# Exploring a nanobody interface with toxin YoeB

The target is toxin YoeB from Streptomyces coelicolor.

Target sequence: MRITFTSHGWEDYVHWAESDRKVTKRINRLIADIARDPFKGVGKPEPLKGDLSGYWSRRIDDTHRLVYKPTDDQLVIVQARYHY

Starting nanobody, numbered sequentially rather than by an antibody scheme: EVQLLESGGGEVQPGGSLRLSCAASGFTFSKSMMSWYRQAPGKQREWVSTIRSSGKTYYAESVKGRFTISRDNAKNTLYLQMSSLRAEDTAVYYCAKYPPSPGSDDPLDGANLYWGQGTLVTVKP

The two are predicted to dock like this:
Amino acid sequence: MRITFTSHGWEDYVHWAESDRKVTKRINRLIADIARDPFKGVGKPEPLKGDLSGYWSRRIDDTHRLVYKPTDDQLVIVQARYHY
Amino acid sequence: EVQLLESGGGEVQPGGSLRLSCAASGFTFSKSMMSWYRQAPGKQREWVSTIRSSGKTYYAESVKGRFTISRDNAKNTLYLQMSSLRAEDTAVYYCAKYPPSPGSDDPLDGANLYWGQGTLVTVKP
Repeated sequence: MRITFTSHGWEDYVHWAESDRKVTKRINRLIADIARDPFKGVGKPEPLKGDLSGYWSRRIDDTHRLVYKPTDDQLVIVQARYHY
Repeated sequence: EVQLLESGGGEVQPGGSLRLSCAASGFTFSKSMMSWYRQAPGKQREWVSTIRSSGKTYYAESVKGRFTISRDNAKNTLYLQMSSLRAEDTAVYYCAKYPPSPGSDDPLDGANLYWGQGTLVTVKP
């Protein structure tokens, strides 16, 4: 499965990669599990509602969420910092 | 051009059953991940169920055991069999197709789901 970052998602990822190794490891683990199964697994997968339909989230911690969109053949990471 | 047309909605008594259909065209249906969403009056649209091209299925907790998603690749049709219907299932139901891999490196350039126009399901009190 291909993994794609939007510009915002990449900025968030780079923020963590440069500032917090523990959070980066958590995000990497979440991404690997999403690639295995986008709809079930660790971090309380939740489908987003309303205008965010099609997006899903996993919990990084109490403050931060990993927001992603499964597509036919790739996974799009749109946000990895703050709450949506 | 992707086209999705839902049908099968109507009024039903609590505990009743309905089968929704979504006729699809303009894409390779058999290779596409397909979903049902719904929007109740005054509420945000929410995910109901997804079926992958492999046939693997997923359900929102609120509908597990009552709804069954299925597909007929020969007829390019997605189905939602609803049973044990409750008042909270009243909503407009939408067929949805996830986009293919984007043609650009920026997935936001056309990344929204493709939606049908919806079919209304009303569960009478």

All structures and effects here are computed, and none has been confirmed by experiment.

## Variant 1: p.Met33Ile

What happens when a flexible methionine in the binder's CDR1 loop becomes a branched isoleucine?

Prediction: The variant is expected to be a much stronger binder and becomes the best design so far. Ile33 gives up contact with target Thr71 but still rests against Phe39 and keeps the backbone hydrogen bond to Asp72. Binder Arg52 also gains packing with target Phe39 and a salt bridge to Asp37. The more compact side chain may let the binder settle around the aromatic ring.

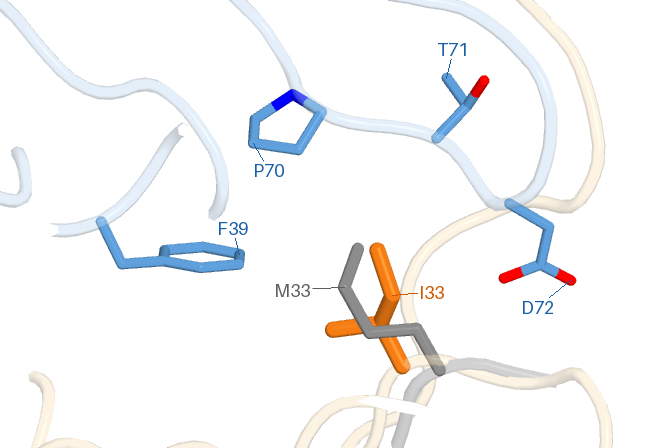
The p.Met33Ile site, with the old side chain gray, the new one orange, and target Phe39, Pro70, Thr71 and Asp72 blue. The close-ups each come from a single predicted structure, whose polar contacts are dashed; some don't hold up in repeat predictions, and the text doesn't count them.

## Variant 2: p.Pro99Phe and p.Asp105Ser

How does the binder's CDR3 loop respond to gaining an aromatic ring and shedding a charge?

Prediction: A large loss is predicted, and the pair is dropped. Pro99 had a backbone hydrogen bond to target Asp72, while Asp105 only grazed Thr6 and Ser7. The variant cannot be placed reliably on the target. Losing proline's rigidity may contribute, but neither substitution is tested alone.

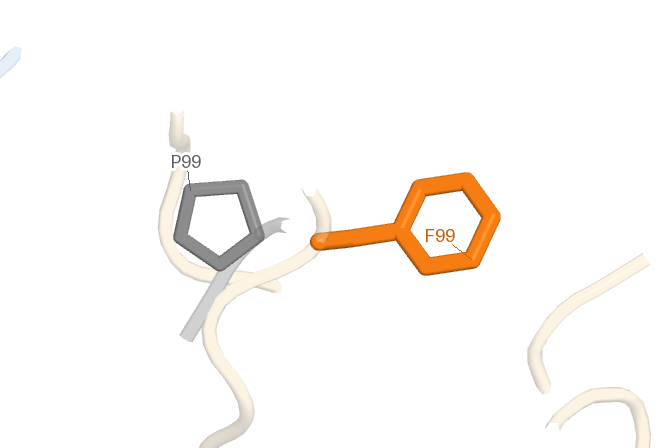
The p.Pro99Phe site, with the old binder overlaid on the new pose and no target residue close enough to draw.

## Variant 3: p.Pro107Ile

What does isoleucine do in place of proline further along CDR3?

Prediction: Binding is expected to stay about the same, so Pro107 remains. Proline lies against target His8 and hydrogen-bonds through its backbone to Tyr55. Isoleucine instead nestles against target Tyr55, Val67 and Val78, so new hydrophobic packing may simply offset what is lost.

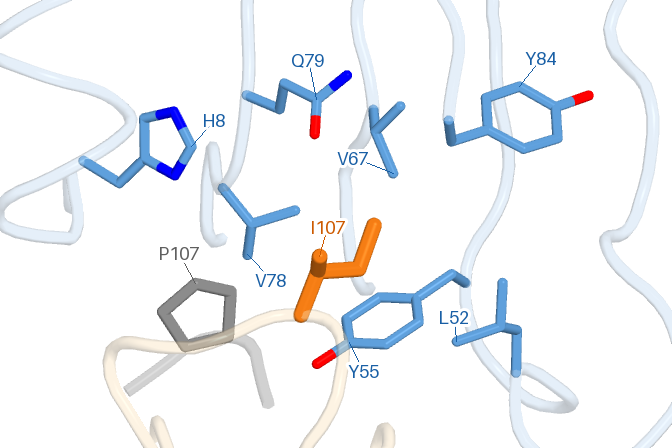
The p.Pro107Ile site among target residues including His8, Tyr55, Val67 and Val78.

## Variant 4: p.Arg52Thr and p.Pro102Glu

What if CDR2 loses a positive charge while CDR3 gains a negative one?

Prediction: Little change is predicted, and neither substitution is kept. Thr52 lacks arginine's salt bridge to target Asp37 and only brushes Phe39. Glu102 gives up proline's packing against target Thr4, Gln74 and Val76. New hydrogen bonding between binder Ser101 and target Asp73 may compensate.

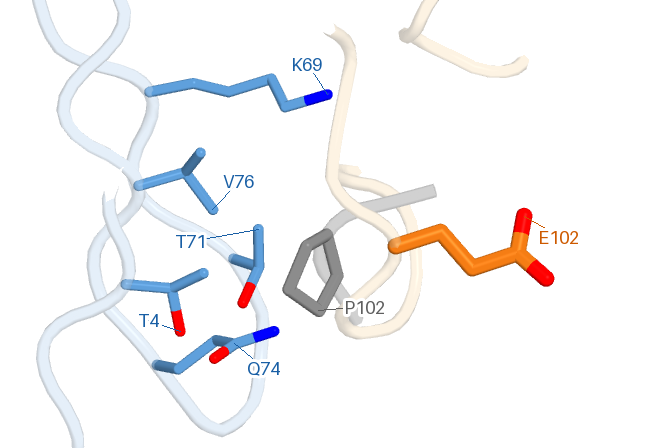
The p.Pro102Glu site with target Thr4, Lys69, Thr71, Gln74 and Val76.

## Variant 5: p.Tyr98Glu, p.Pro102Ser, p.Asp105Thr and p.Ala111Phe

How do these substitutions, spread across CDR3, fare together?

Prediction: They are expected to hurt greatly and are set aside. Tyr98 had packed against target Gly54 and Pro70 and hydrogen-bonded to Trp56, while Ala111 fitted against Gly54, Tyr55 and Lys69. Pro102 also supplied packing, and Asp105 very little. No dependable binding arrangement emerges. Charge at 98 or bulk at 111 could disturb the fit, though their effects cannot be separated.

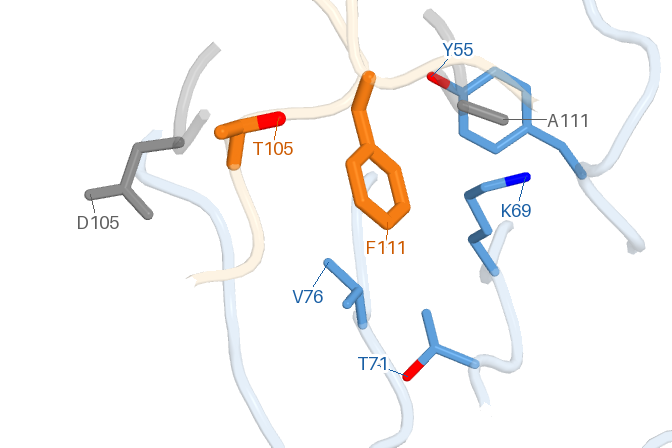
The p.Ala111Phe and p.Asp105Thr sites with target Tyr55, Lys69, Thr71 and Val76, the old binder overlaid on the new pose.

## Variant 6: p.Pro100Ser and p.Asp105Thr

What comes of placing small hydroxyl-bearing residues at these CDR3 positions?

Prediction: The pair is predicted to improve binding and is carried forward. Both old residues only skimmed the target. Now Ser100 hydrogen-bonds to target Asp72, whose carboxylate suits a hydroxyl donor, and Thr105 leans on target Thr6. Either substitution, or both, could be responsible.

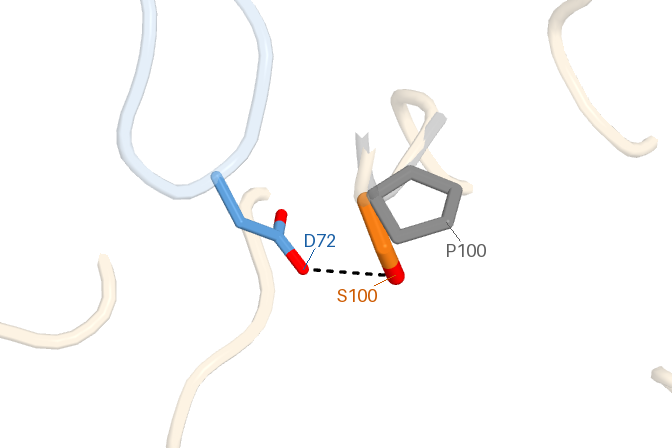
The p.Pro100Ser site beside target Asp72.

## Variant 7: p.Pro102Ser

Does serine at CDR3 position 102 matter on its own?

Prediction: It is expected to be roughly neutral, so Pro102 stays. Proline contacts target Gln74 and Val76 and makes a backbone hydrogen bond to Lys69. Serine concentrates on target Gln74, both touching it and hydrogen-bonding to it, in what looks like an even trade.

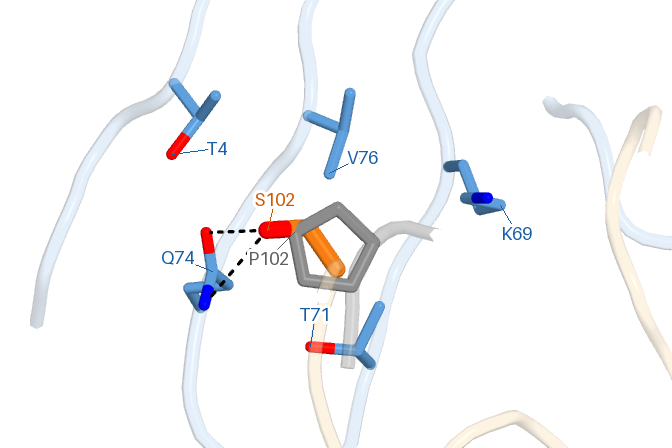
The p.Pro102Ser site with target Thr4, Lys69, Thr71, Gln74 and Val76.

## Variant 8: p.Pro102Ser and p.Ser104Pro

What if the CDR3 proline effectively moves from 102 to 104?

Prediction: Predicted binding hardly shifts, and the best design so far stands. Ser102 hydrogen-bonds to target Lys69 but loses proline's packing. Position 104, formerly just brushing Lys69, now meets target Thr6 as binder Thr105 lets go of it. Contacts seem mostly redistributed.

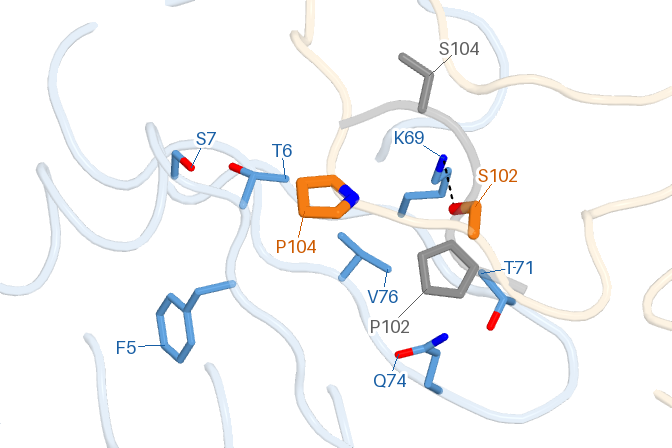
The p.Pro102Ser and p.Ser104Pro sites with target residues including Thr6, Lys69, Gln74 and Val76.

## Variant 9: p.Arg52Pro, p.Pro102Ser, p.Ser104Pro and p.Leu108Phe

How does that same move fare alongside a CDR2 proline and a CDR3 phenylalanine?

Prediction: A slight gain is predicted, and all four substitutions are kept. Pro52 loses the salt bridge to target Asp37, Ser102 makes only glancing contacts, and Pro104 has no lasting partner. Phe108 grazes target Gln79, where leucine had no regular contact.

The benefit may be indirect. Binder Ile33 gains packing against target Pro70 and Thr71, while binder Ser100 trades its side-chain bond to target Asp72 for one between backbones. No single substitution can take the credit.

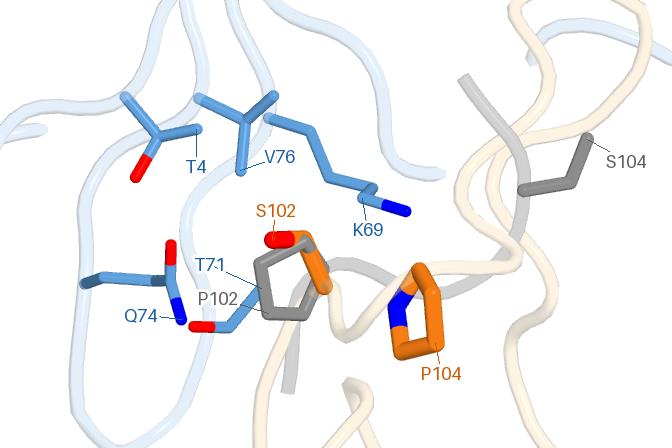
The p.Pro102Ser and p.Ser104Pro sites with target Thr4, Lys69, Thr71, Gln74 and Val76.

## Variant 10: p.Ser100Pro and p.Phe108Leu

What follows from restoring the starting residues at these CDR3 positions?

Prediction: This is expected to be a weaker binder, so Ser100 and Phe108 stay. The backbone of Ser100 hydrogen-bonds to those of target Asp72 and Asp73. Proline, which has no amide hydrogen, loses that pairing, and Leu108 loses the light touch on target Gln79. The backbone change is a plausible cause, although it is not isolated.

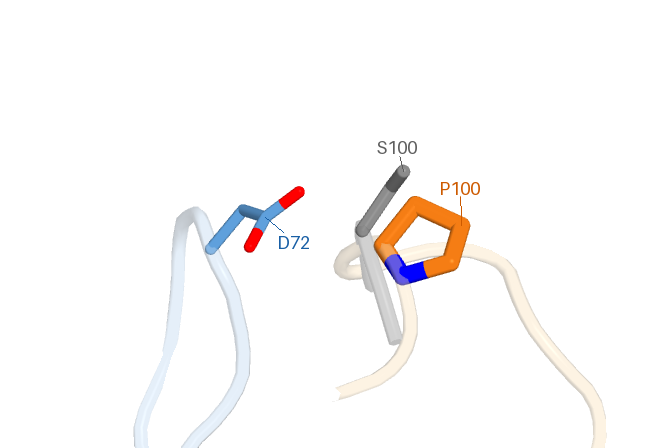
The p.Ser100Pro site beside target Asp72.

## Variant 11: p.Gly110Tyr

What happens when a CDR3 glycine acquires a large aromatic side chain?

Prediction: The substitution is predicted to impair binding and is discarded. Gly110 makes a backbone hydrogen bond to target Tyr55. Tyrosine instead bonds to target Lys69 and Gln74 and rests on Val76, but binder Ser100 and Pro107 lose their backbone bonds to the target. The new contacts may come at the cost of the loop's shape.

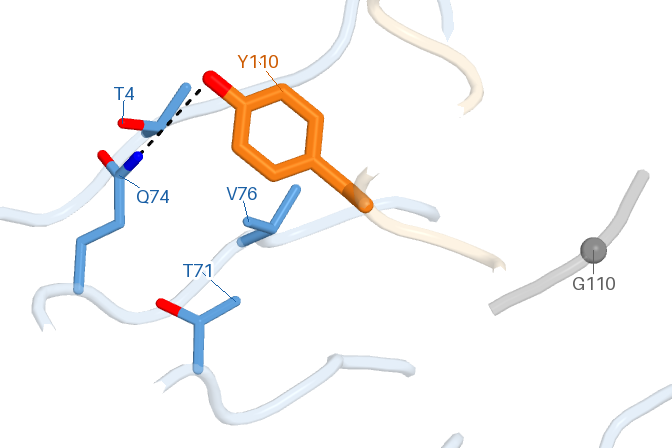
The p.Gly110Tyr site with target Thr4, Thr71, Gln74 and Val76, the old binder overlaid on the new pose.

## Variant 12: p.Phe108Pro

How does CDR3 take a proline at position 108?

Prediction: It is expected to hurt, and Phe108 is retained. Only a faint contact with target Gln79 disappears locally, which explains little. Elsewhere, binder Ile33 leaves target Pro70, and binder Tyr37 and Ser100 lose hydrogen bonds to target Gly54 and Asp73, respectively. Proline may constrain the loop in a way that shifts the wider interface.

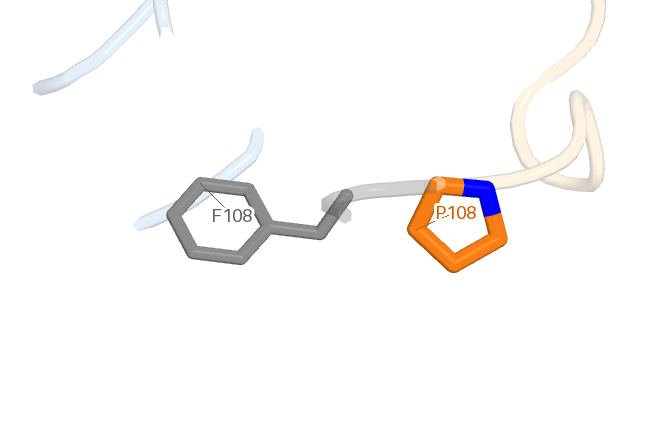
The p.Phe108Pro site, with the old binder overlaid on the new pose and no target residue within drawing range.

## Variant 13: p.Ser32Ala, p.Ile33Lys, p.Lys97Asn and p.Pro99Trp

What results from changing the CDR1 and CDR3 residues around target Asp72 together?

Prediction: A much weaker binder is expected, and nothing is carried forward. Ser32 had brushed Asp72, Lys97 formed a salt bridge with it, and Ile33 and Pro99 held it through their backbones. The variant's placement is too uncertain to assign contacts. Possible causes include the missing charge at 97, bulk at 99, and lysine where Ile33 met hydrophobic target Phe39.

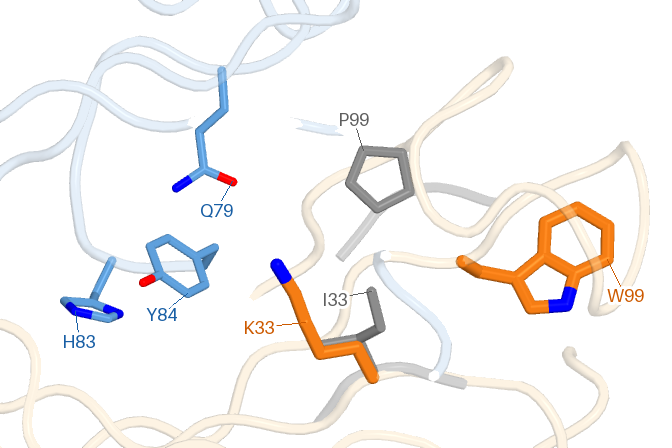
The p.Ile33Lys and p.Pro99Trp sites with target Gln79, His83 and Tyr84, the old binder overlaid on the new pose.

## Variant 14: p.Asp106Tyr

Does exchanging a CDR3 aspartate for tyrosine make a difference?

Prediction: Essentially no change is expected, so Asp106 remains. Neither residue holds a consistent contact with the target, which probably explains why such different chemistry is tolerated, despite some reshuffling elsewhere.

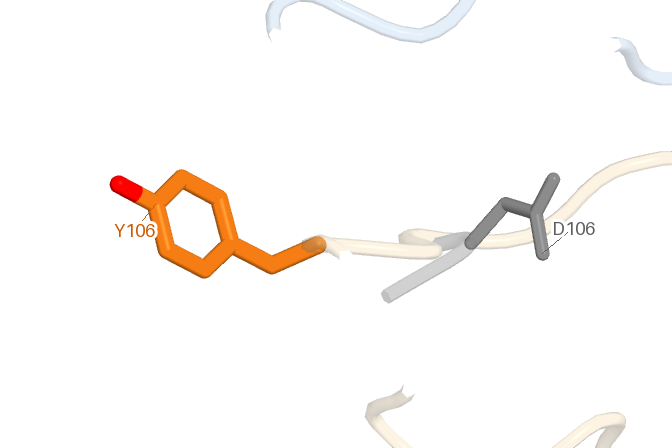
The p.Asp106Tyr site, with the old binder overlaid on the new pose and no target residue near enough to show.

## Variant 15: p.Asp109Ser and p.Ala111Ser

What do serines do on either side of binder Gly110?

Prediction: They are predicted to leave binding much as it is and are not adopted. Position 109 has no stable partner in either form. Ser111 adds a side-chain hydrogen bond to target Lys69 but loses alanine's packing against Gly54 and Tyr55, and binder Gly110 loses its bond to Tyr55. These changes may cancel.

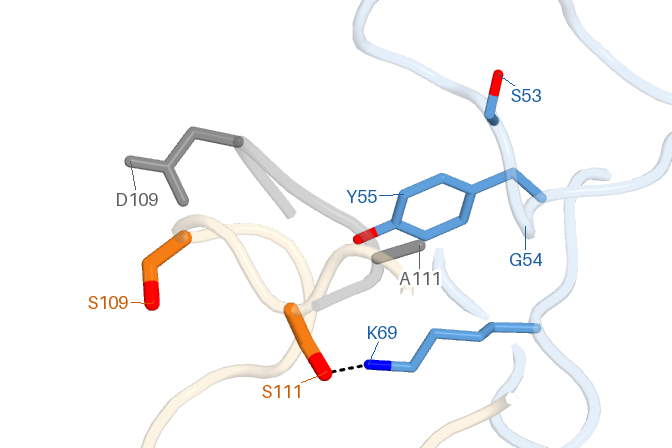
The p.Ala111Ser and p.Asp109Ser sites with target Ser53, Gly54, Tyr55 and Lys69.

## Variant 16: p.Ser32Arg

What does a positive charge in CDR1 do near target Asp72?

Prediction: Neither a clear gain nor a clear loss is predicted, and Ser32 stays. Arginine turns serine's marginal contact with Asp72 into packing and a salt bridge, but binder Lys97 loses its own bridge to that residue. One cation appears to replace the other.

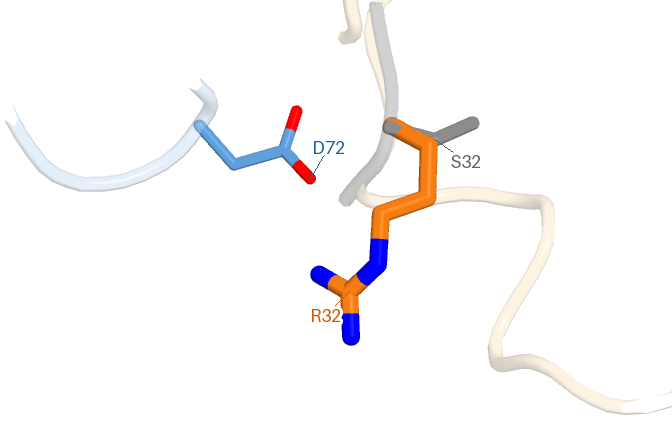
The p.Ser32Arg site beside target Asp72.

## Variant 17: p.Thr50Met

How does a longer, more hydrophobic side chain fare at CDR2 position 50?

Prediction: The result is a predicted loss, so Thr50 is kept. Threonine sits against target Phe39, and methionine reaches Trp56 as well. However, binder Ile33 leaves target Pro70, and binder Pro107 and Ala111 lose backbone bonds to target Tyr55 and Lys69, respectively. The extra bulk may displace neighboring loops.

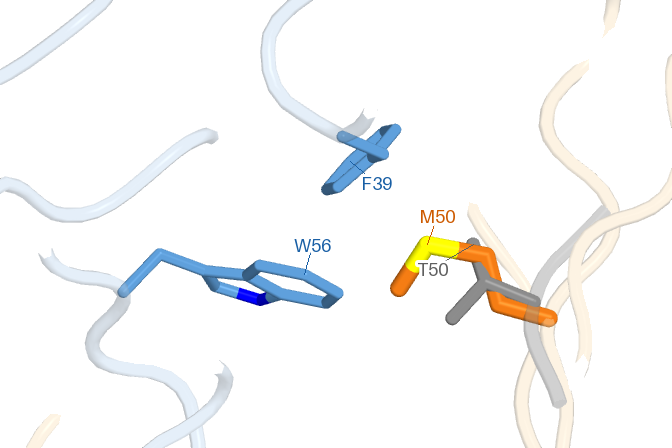
The p.Thr50Met site with target Phe39 and Trp56.

## The resulting design and what YoeB favors

Variant 9 is the overall best and is expected to be a much stronger binder than the start, with a confidently modelled interface. It carries p.Met33Ile, p.Arg52Pro, p.Pro100Ser, p.Pro102Ser, p.Ser104Pro, p.Asp105Thr and p.Leu108Phe.

Final sequence: EVQLLESGGGEVQPGGSLRLSCAASGFTFSKSIMSWYRQAPGKQREWVSTIPSSGKTYYAESVKGRFTISRDNAKNTLYLQMSSLRAEDTAVYYCAKYPSSSGPTDPFDGANLYWGQGTLVTVKP

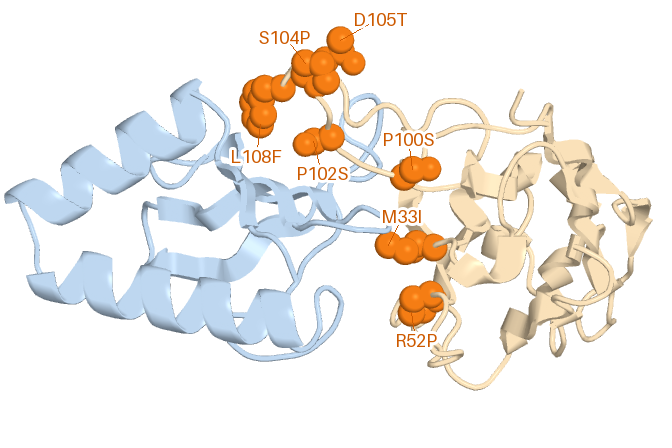
The whole final complex, with the target pale blue, the binder pale orange and side chains that differ from the start as orange spheres.

The predictions favor compact side chains against target Phe39: hydrophobic isoleucine at binder position 33, the clearest single gain, and threonine rather than methionine at 50. Around target Asp72 and Asp73, they favor a positive partner such as Lys97 and backbone pairing through Pro99 and Ser100. Near target Gly54 to Trp56, they favor aromatic Tyr98, glycine at 110 and a small residue at 111. The evidence for positions 97 to 100 and 111 comes only from combined substitutions.

Binder Tyr37, Trp47, Tyr58 and Trp115 supply further aromatic packing, and Lys56 pairs with target Asp37, though none is varied. Binder positions 52, 102, 106 and 109 appear more tolerant.

The predictions discourage tyrosine at 110, proline at 108, and combinations that put new charge at 33 or 98 and large rings at 99 or 111. Above all, they favor preserving the packing around target Phe39 and the hydrogen bonds of the CDR3 backbone over adding contacts that displace them.